How can a small helical protein hold on to a surface where greasy side chains sit beside charged and polar ones? Covering the first kind can bury the second, which then need partners to replace the water they lose. That is the problem posed by this target, a type IV restriction endonuclease Mrr domain-containing protein from unclassified Acidobacteriota.

Target sequence, possibly one domain of the protein: MRPVREQLEHDRVIRLLQIRLKRRHDVVINIGDSQTVPVRIGPVQIFPDLVLTSSDRGHKLMGTVEVETAESVNHLEAMAQWAHLGRARAPFHLYVPAGSVDIARRLAAENGVNVAEIWSFHTIGDQTRFTLVHRAPVPEPRRAAAARRAAEPKTARAAAARRTKPAARKTIARPARAAAKKSAPRTQKGK

The starting design, a 65-residue minibinder: MSEELIKKFEKTFKILYKSYPEYEEMLKKASGEEKKIIEEILSELFEVMQNFRKRYREYMREASQ

Modelled complex:
Amino acid sequence: MRPVREQLEHDRVIRLLQIRLKRRHDVVINIGDSQTVPVRIGPVQIFPDLVLTSSDRGHKLMGTVEVETAESVNHLEAMAQWAHLGRARAPFHLYVPAGSVDIARRLAAENGVNVAEIWSFHTIGDQTRFTLVHRAPVPEPRRAAAARRAAEPKTARAAAARRTKPAARKTIARPARAAAKKSAPRTQKGK
Amino acid sequence: MSEELIKKFEKTFKILYKSYPEYEEMLKKASGEEKKIIEEILSELFEVMQNFRKRYREYMREASQ
């Protein structure tokens, strides 16, 4: 009863994230015991719930994502799974139920988990809301990132802009991340 | 599962978790056959920790029923 319901919610959130993240990456999911795409971390392999790769021919690992349920937000999960994913070369992203945010943040800190982002989720009716609750500073070389963007920004962005999700969202507000990237007011300047 | 068994289980897991980085440091200095052995040990430790994680989830699920 409870395990089945939580597994269904877990898998549903993974599929929602797959749709959400496909805008920027190729996304592969590892649901259930069908483990399709591993991520190698030193001598071991882990199957994250979602694996994000670049869309070019290199298929570079761009990130990993784990989705938890309330019961799986625990210290063994943090030590056995999150800590290892945090050692991967690509950023680790953690998604937890809204009621588990404080616990997840404490567990990540206590176990030295290098987590790039922690998101909460909660569902009201048939709508699931994702909220960013933690973002680690990323010491990426801005020069290299800017050069790569300058090389390909127009063609890829035109396709992405046409795919902006006003129709795909149904009743969900405009994607906050799209609005926040460009015209969002910074900080407390506010006026 | 009793409170004493849970406590022992978690204590055992913590020992395994602390051991993993010690082998990782040895791996950095190892070469040849020794490197392969340490990589195998790390893989085995990782699998044990994953099995403990799965067992702990099963126990906590049963306890909440």
């Amino acid at each position: 009863m409870r395990p089945v319901r939580e597994q269904l919610e877990h898998d549903r959130v993974i599929r929602l994230l797959q749709i959400r993240l496909k805008r920027r990456h190729d996304v592969v999911i590892n649901i259930g015991d069908s483990q399709t795409v591993p991520v190698r971390i030193g001598p071991v392999q882990i199957f994250p719930d979602l694996v994000l790769t670049s869309s070019d021919r290199g298929h570079k690992l761009m990130g990993t994502v784990e989705v938890e349920t309330a019961e799986s937000v625990n210290h063994l999960e943090a030590m056995a799974q999150w800590a290892h994913l945090g050692r991967a070369r690509a950023p680790f992203h953690l998604y937890v139920p809204a009621g588990s945010v404080d616990i997840a943040r404490r567990l990540a800190a206590e176990n030295g988990v290098n987590v790039a982002e922690i998101w909460s989720f909660h569902t009201i009716g048939d709508q699931t809301r994702f909220t960013l609750v933690h973002r680690a500073p990323v010491p990426e070389p801005r020069r290299a990132a800017a050069a790569r963007r300058a090389a390909e920004p127009k063609t890829a962005r035109a396709a992405a802009a046409r795919r902006t999700k006003p129709a795909a969202r149904k009743t969900i507000a405009r994607p906050a991340r799209a609005a926040a990237k460009k015209s969002a007011p910074r900080t407390q300047k506010g006026k | 599962m009793s409170e004493e068994l849970i406590k022992k289980f978690e204590k055992t897991f913590k020992i395994l978790y602390k051991s993993y980085p010690e082998y990782e440091e040895m791996l950095k200095k190892a070469s040849g056959e020794e490197k392969k052995i340490i990589e195998e040990i790390l893989s085995e430790l990782f699998e044990v920790m994953q099995n403990f994680r799965k067992r702990y989830r099963e126990y906590m699920r049963e306890a909440s029923q």

All structures and binding changes here come from a prediction model's assessment of each interface, not from measurement. Each design mutates the running best, initially the starting design, and is compared with it.

What happens with F to W at position 13, in the binder's first helix? The design scores below the start. Neither can be placed on the target with confidence, so contacts cannot explain the drop, and F13 stays.

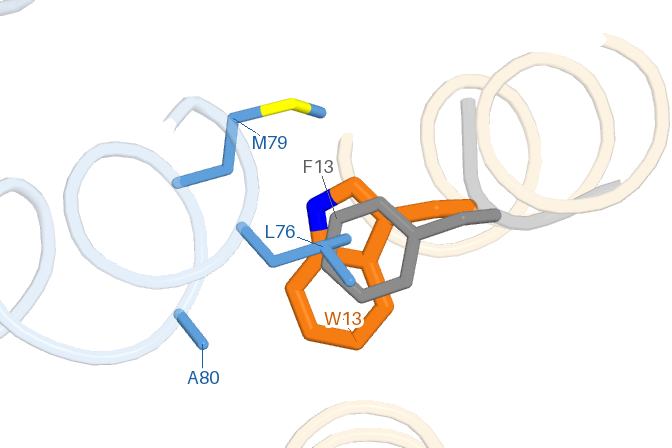
F to W at binder position 13 near target L76, M79 and A80, with the old side chain gray, the new one orange and target residues blue. Dashes in these pictures mark polar contacts in a single prediction; a bond that most other predictions lack is treated as absent in the text.

What about K to N at position 18, in the first helix, with R to L at position 53, in the second? Predicted affinity is about the same. Two positive charges are gone, but the binder's placement remains uncertain, and neither mutation is kept.

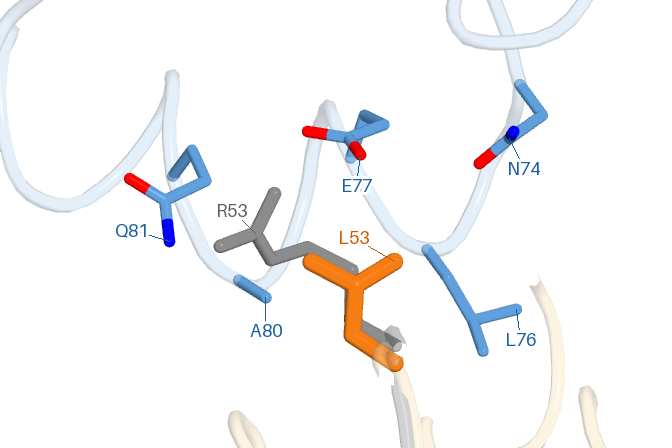
R to L at binder position 53, with target L76, E77, A80 and Q81.

How do S to R at position 43 and Y to F at position 56 fare? Together these second-helix mutations are predicted to stabilize the complex, and the binder now has a defined placement. R43 hydrogen-bonds to the backbone of target P43, while F56 rests against target N74 and L76. A ring without a hydroxyl may be easier to bury beside leucine, though either mutation could be responsible. Both enter the running best.

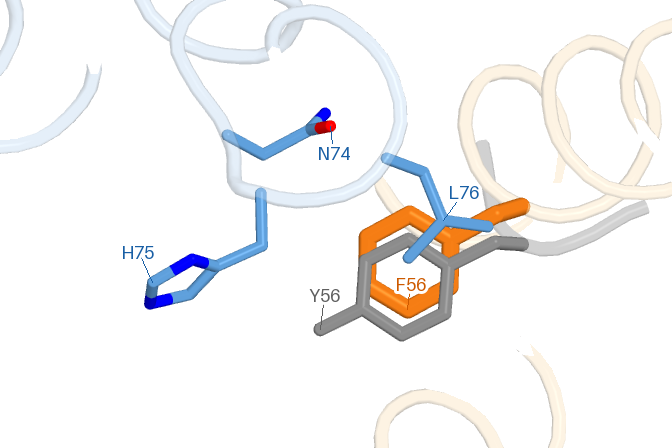
Y to F at binder position 56, with target N74, H75 and L76.

What comes of M to Q at position 49 and R to F at position 61, on the same helix? Predicted affinity increases, and both are kept. M49 only grazes target A80 and H84, whereas the amide of Q49 hydrogen-bonds to H84. Position 61 trades a faint contact with target E71 for ring packing against target P3. Both changes look chemically suitable, but this design cannot separate them.

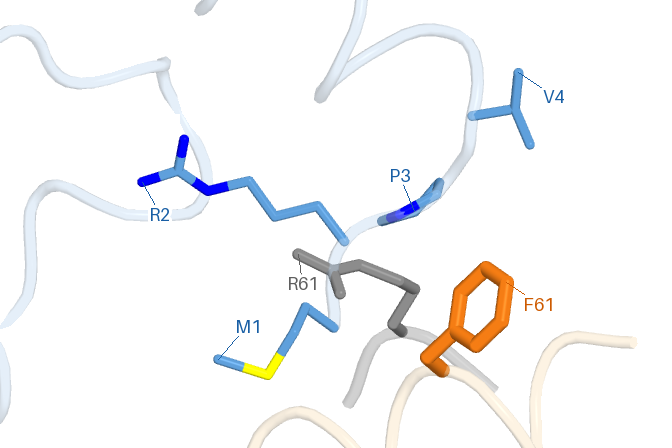
R to F at binder position 61, with target M1, R2, P3 and V4 and the old binder laid onto the new pose.

What does R to L at position 53 do by itself in this background? It is expected to help, and joins the running best. R53 lies against target E77, A80 and Q81 and forms a salt bridge with E77. Leucine gives up that bridge but retains the packing and adds target L76. Binder Q50 also gains a hydrogen bond to target Q81, while binder F46 loses touch with target I46. Nonpolar packing seems to matter more here than charge pairing. The earlier neutral result, with N18 present and no settled placement, suggests that the benefit depends on context.

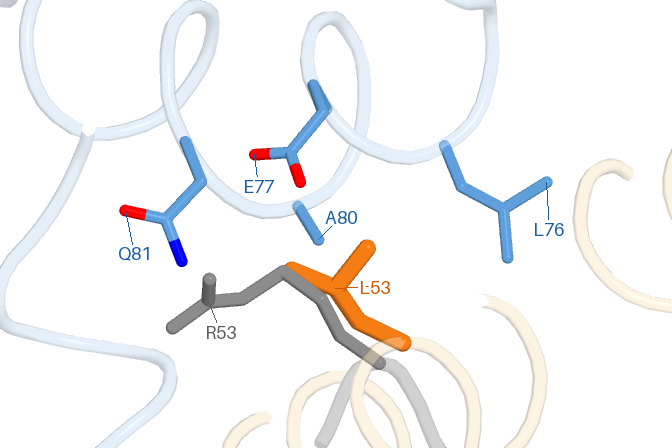
R to L at binder position 53, with target L76, E77, A80 and Q81.

What about R to V at position 57, one turn along? Predicted affinity is far lower, so R57 stays. Arginine forms a salt bridge with target E77, despite sitting near the like charge of target R2. The short, uncharged valine makes no lasting contact, and the binder shifts. E77 probably needs this partner.

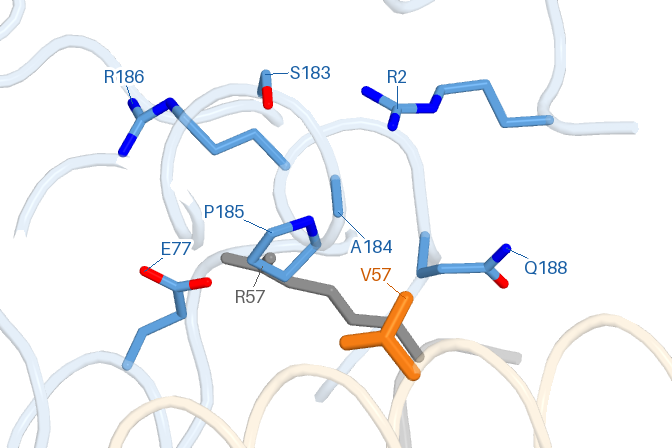
R to V at binder position 57, with target residues including R2 and E77.

How does the second helix take L to N at position 42 with E to I at position 47? The pair scores far below the running best and is dropped. L42 packs against target P43, but polar N42 does not, and binder R43 loses its hydrogen bond there too. Position 47 has no stable contact either way. Losing the hold on P43 is the likelier cause, although neither mutation is tested alone.

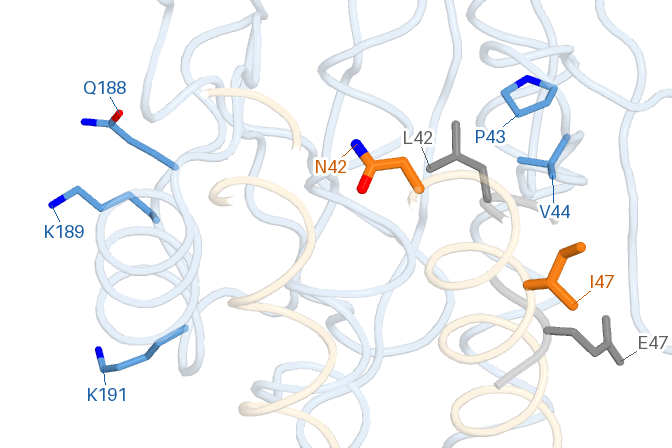
L to N at binder position 42 and E to I at position 47, with target residues including P43 and V44.

What follows from E to W at position 10, in the first helix, and Q to Y at position 50, in the second? They are predicted to destabilize the complex greatly, and are discarded. E10 lies against target H75 and L76, and Q50 hydrogen-bonds to target Q81 and the backbone of A80. With the two aromatics, the binder can no longer be placed reliably. Either bulky ring might disrupt the fit.

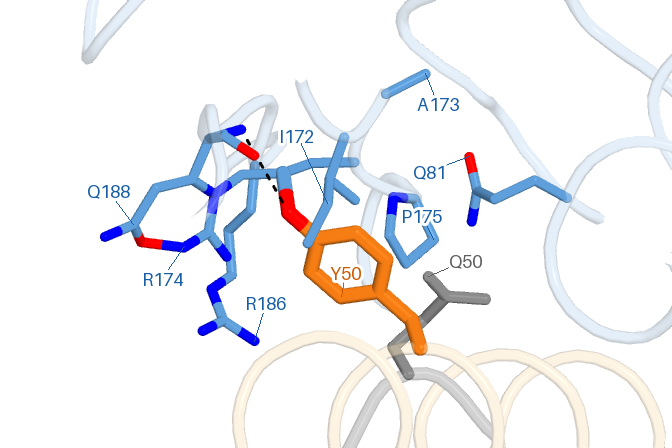
Q to Y at binder position 50, with target residues including Q81.

What does R to E at position 57 do? Predicted affinity decreases, and arginine remains. Glutamate would suit target R2, but it replaces the salt bridge to target E77 with two neighboring negative charges. Binder E24 also loses contact with target R87. As with valine, the result points to E77 as the partner that matters.

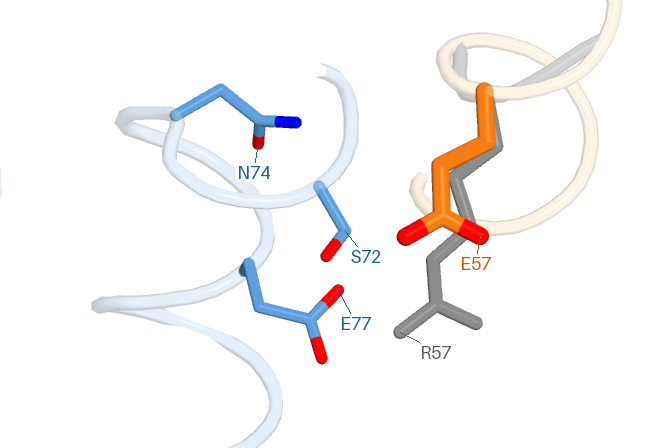
R to E at binder position 57, with target S72, N74 and E77 and the old binder laid onto the new pose.

And R to E at position 57 together with F to W at position 61? This pair is expected to hurt and is not kept. W61 meets target P3 just as F61 does, while E57 again faces target E77. The larger ring apparently cannot offset the repulsion.

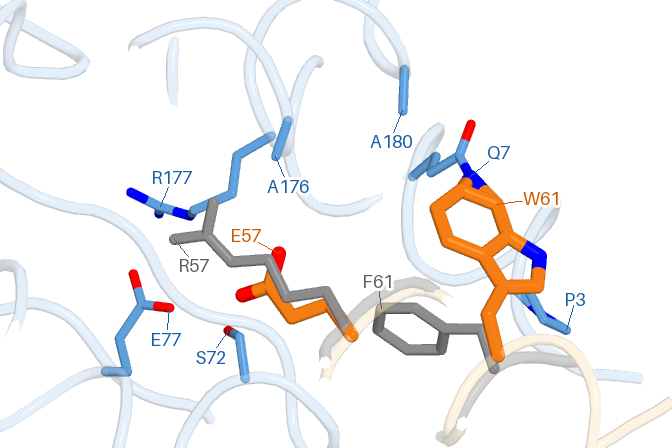
R to E at binder position 57 and F to W at position 61, with target residues including P3 and E77 and the old binder laid onto the new pose.

How does F to M at position 13 fare? It scores above the running best and replaces it. Both side chains touch target L76, M79 and A80, but now binder F52 also reaches L76 and binder F46 regains target I46. Slim, flexible methionine may let the helices settle closer, which would also fit the poorer showing of bulky tryptophan.

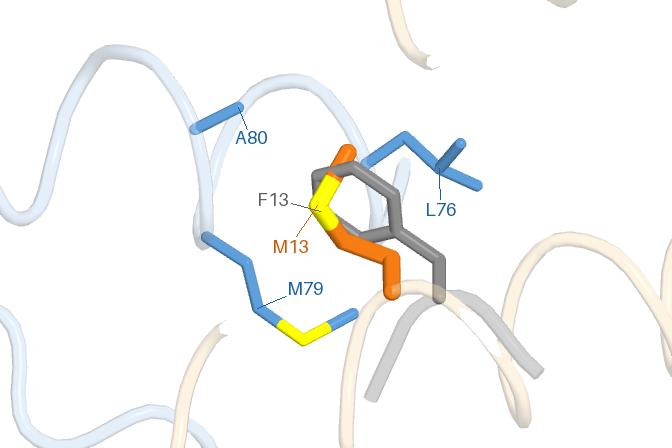
F to M at binder position 13, with target L76, M79 and A80.

What about F to R at position 61? Predicted affinity is essentially unchanged, and F61 stays. Phenylalanine covers target M1 and P3. Arginine covers both and adds target R2, at the price of a nearby like charge. This tolerance suggests that Q49 contributes more to the earlier paired gain, though the background differs.

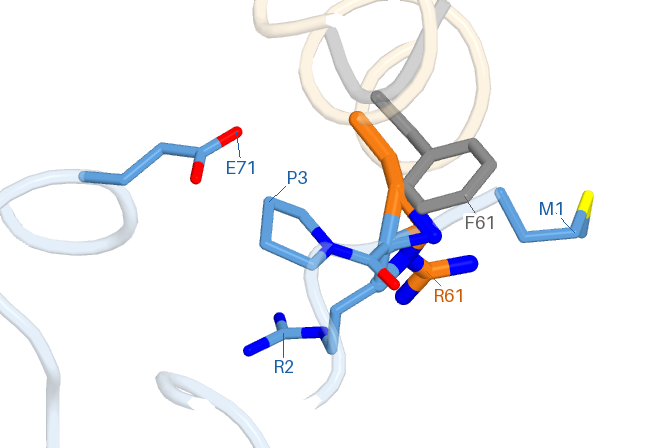
F to R at binder position 61, with target M1, R2, P3 and E71.

What comes of L to R at position 53? Predicted affinity is much lower, so leucine is retained. The salt bridge to target E77 returns, but the contact with target L76 goes. Binder M13, Q50 and F52 also lose contacts, with target A80, Q81 and L76 respectively. With R57 already serving E77, a second arginine seems only to disturb the packed center.

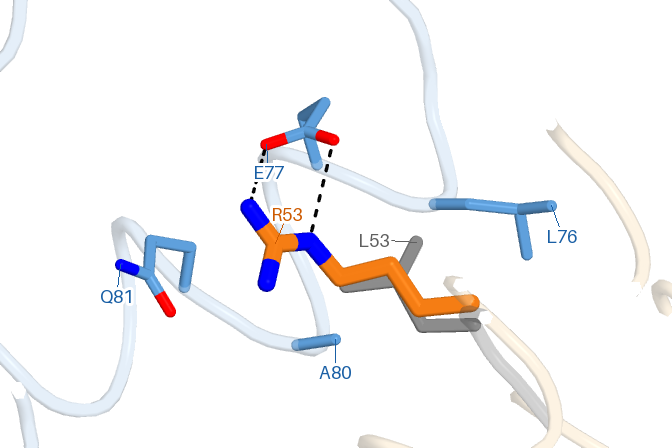
L to R at binder position 53, with target L76, E77, A80 and Q81.

What does Y to S at position 17, in the first helix, do? It is predicted to stabilize the complex and is carried forward. Y17 packs against target M79 and A83 and hydrogen-bonds to the backbone of target N111, whereas serine only brushes M79. Yet binder Q49 gains a hydrogen bond to the M79 backbone and packing against target A80. Removing the ring may make room for that closer fit.

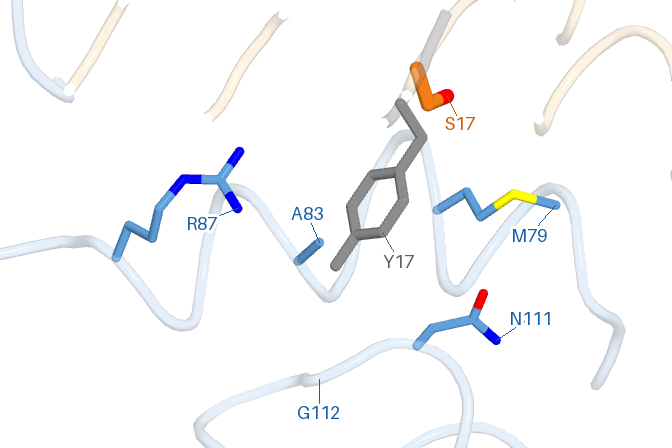
Y to S at binder position 17, with target residues including M79, A83 and N111.

And S to A at position 64, near the end of the second helix? The design scores below the running best, so serine stays. S64 lightly touches target P3, and A64 lightly touches P3 and E71. Binder F56 loses target N74, but these small differences do not clearly explain the result.

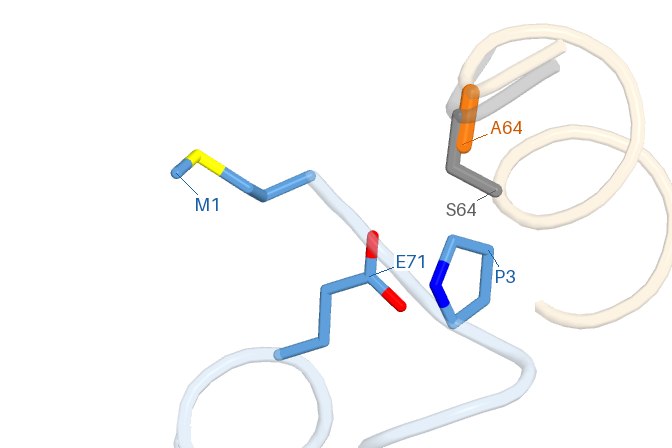
S to A at binder position 64, with target M1, P3 and E71.

The best design overall carries M13, S17, R43, Q49, L53, F56 and F61. It scores far above the start, with a confidently modelled interface.

Its sequence: MSEELIKKFEKTMKILSKSYPEYEEMLKKASGEEKKIIEEILRELFEVQQNFLKRFREYMFEASQ

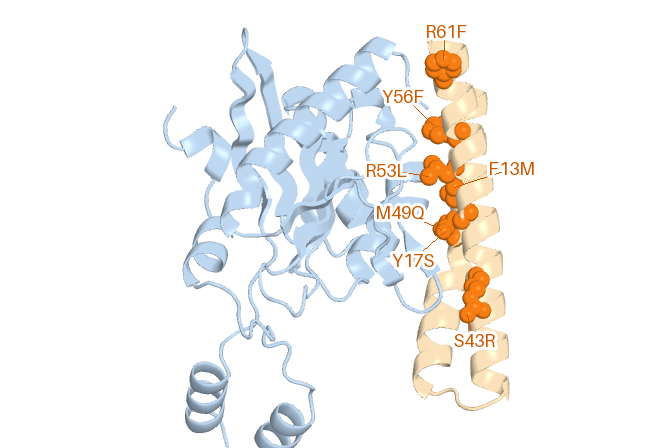
The final complex, with the target pale blue, the binder pale orange and side chains that differ from the start as orange spheres.

So what does this target want from a binder? The predictions favor a nonpolar center over target L76, M79 and A80, built from binder F9, M13, F52, L53 and F56, with a flexible side chain at 13 and a small one at 17. Around it they favor polar partners: Q49 and Q50 for target H84 and the backbone of M79 and A80, R57 for target E77, and E24 for target R87. Binder L42, R43 and F46 cover target P43, V44 and I46, while position 61 accepts phenylalanine or arginine against the target's N-terminus. The predictions disfavor arginine at 53, valine or glutamate at 57, tryptophan at 13 and alanine at 64, as well as the pairs N42 with I47 and W10 with Y50.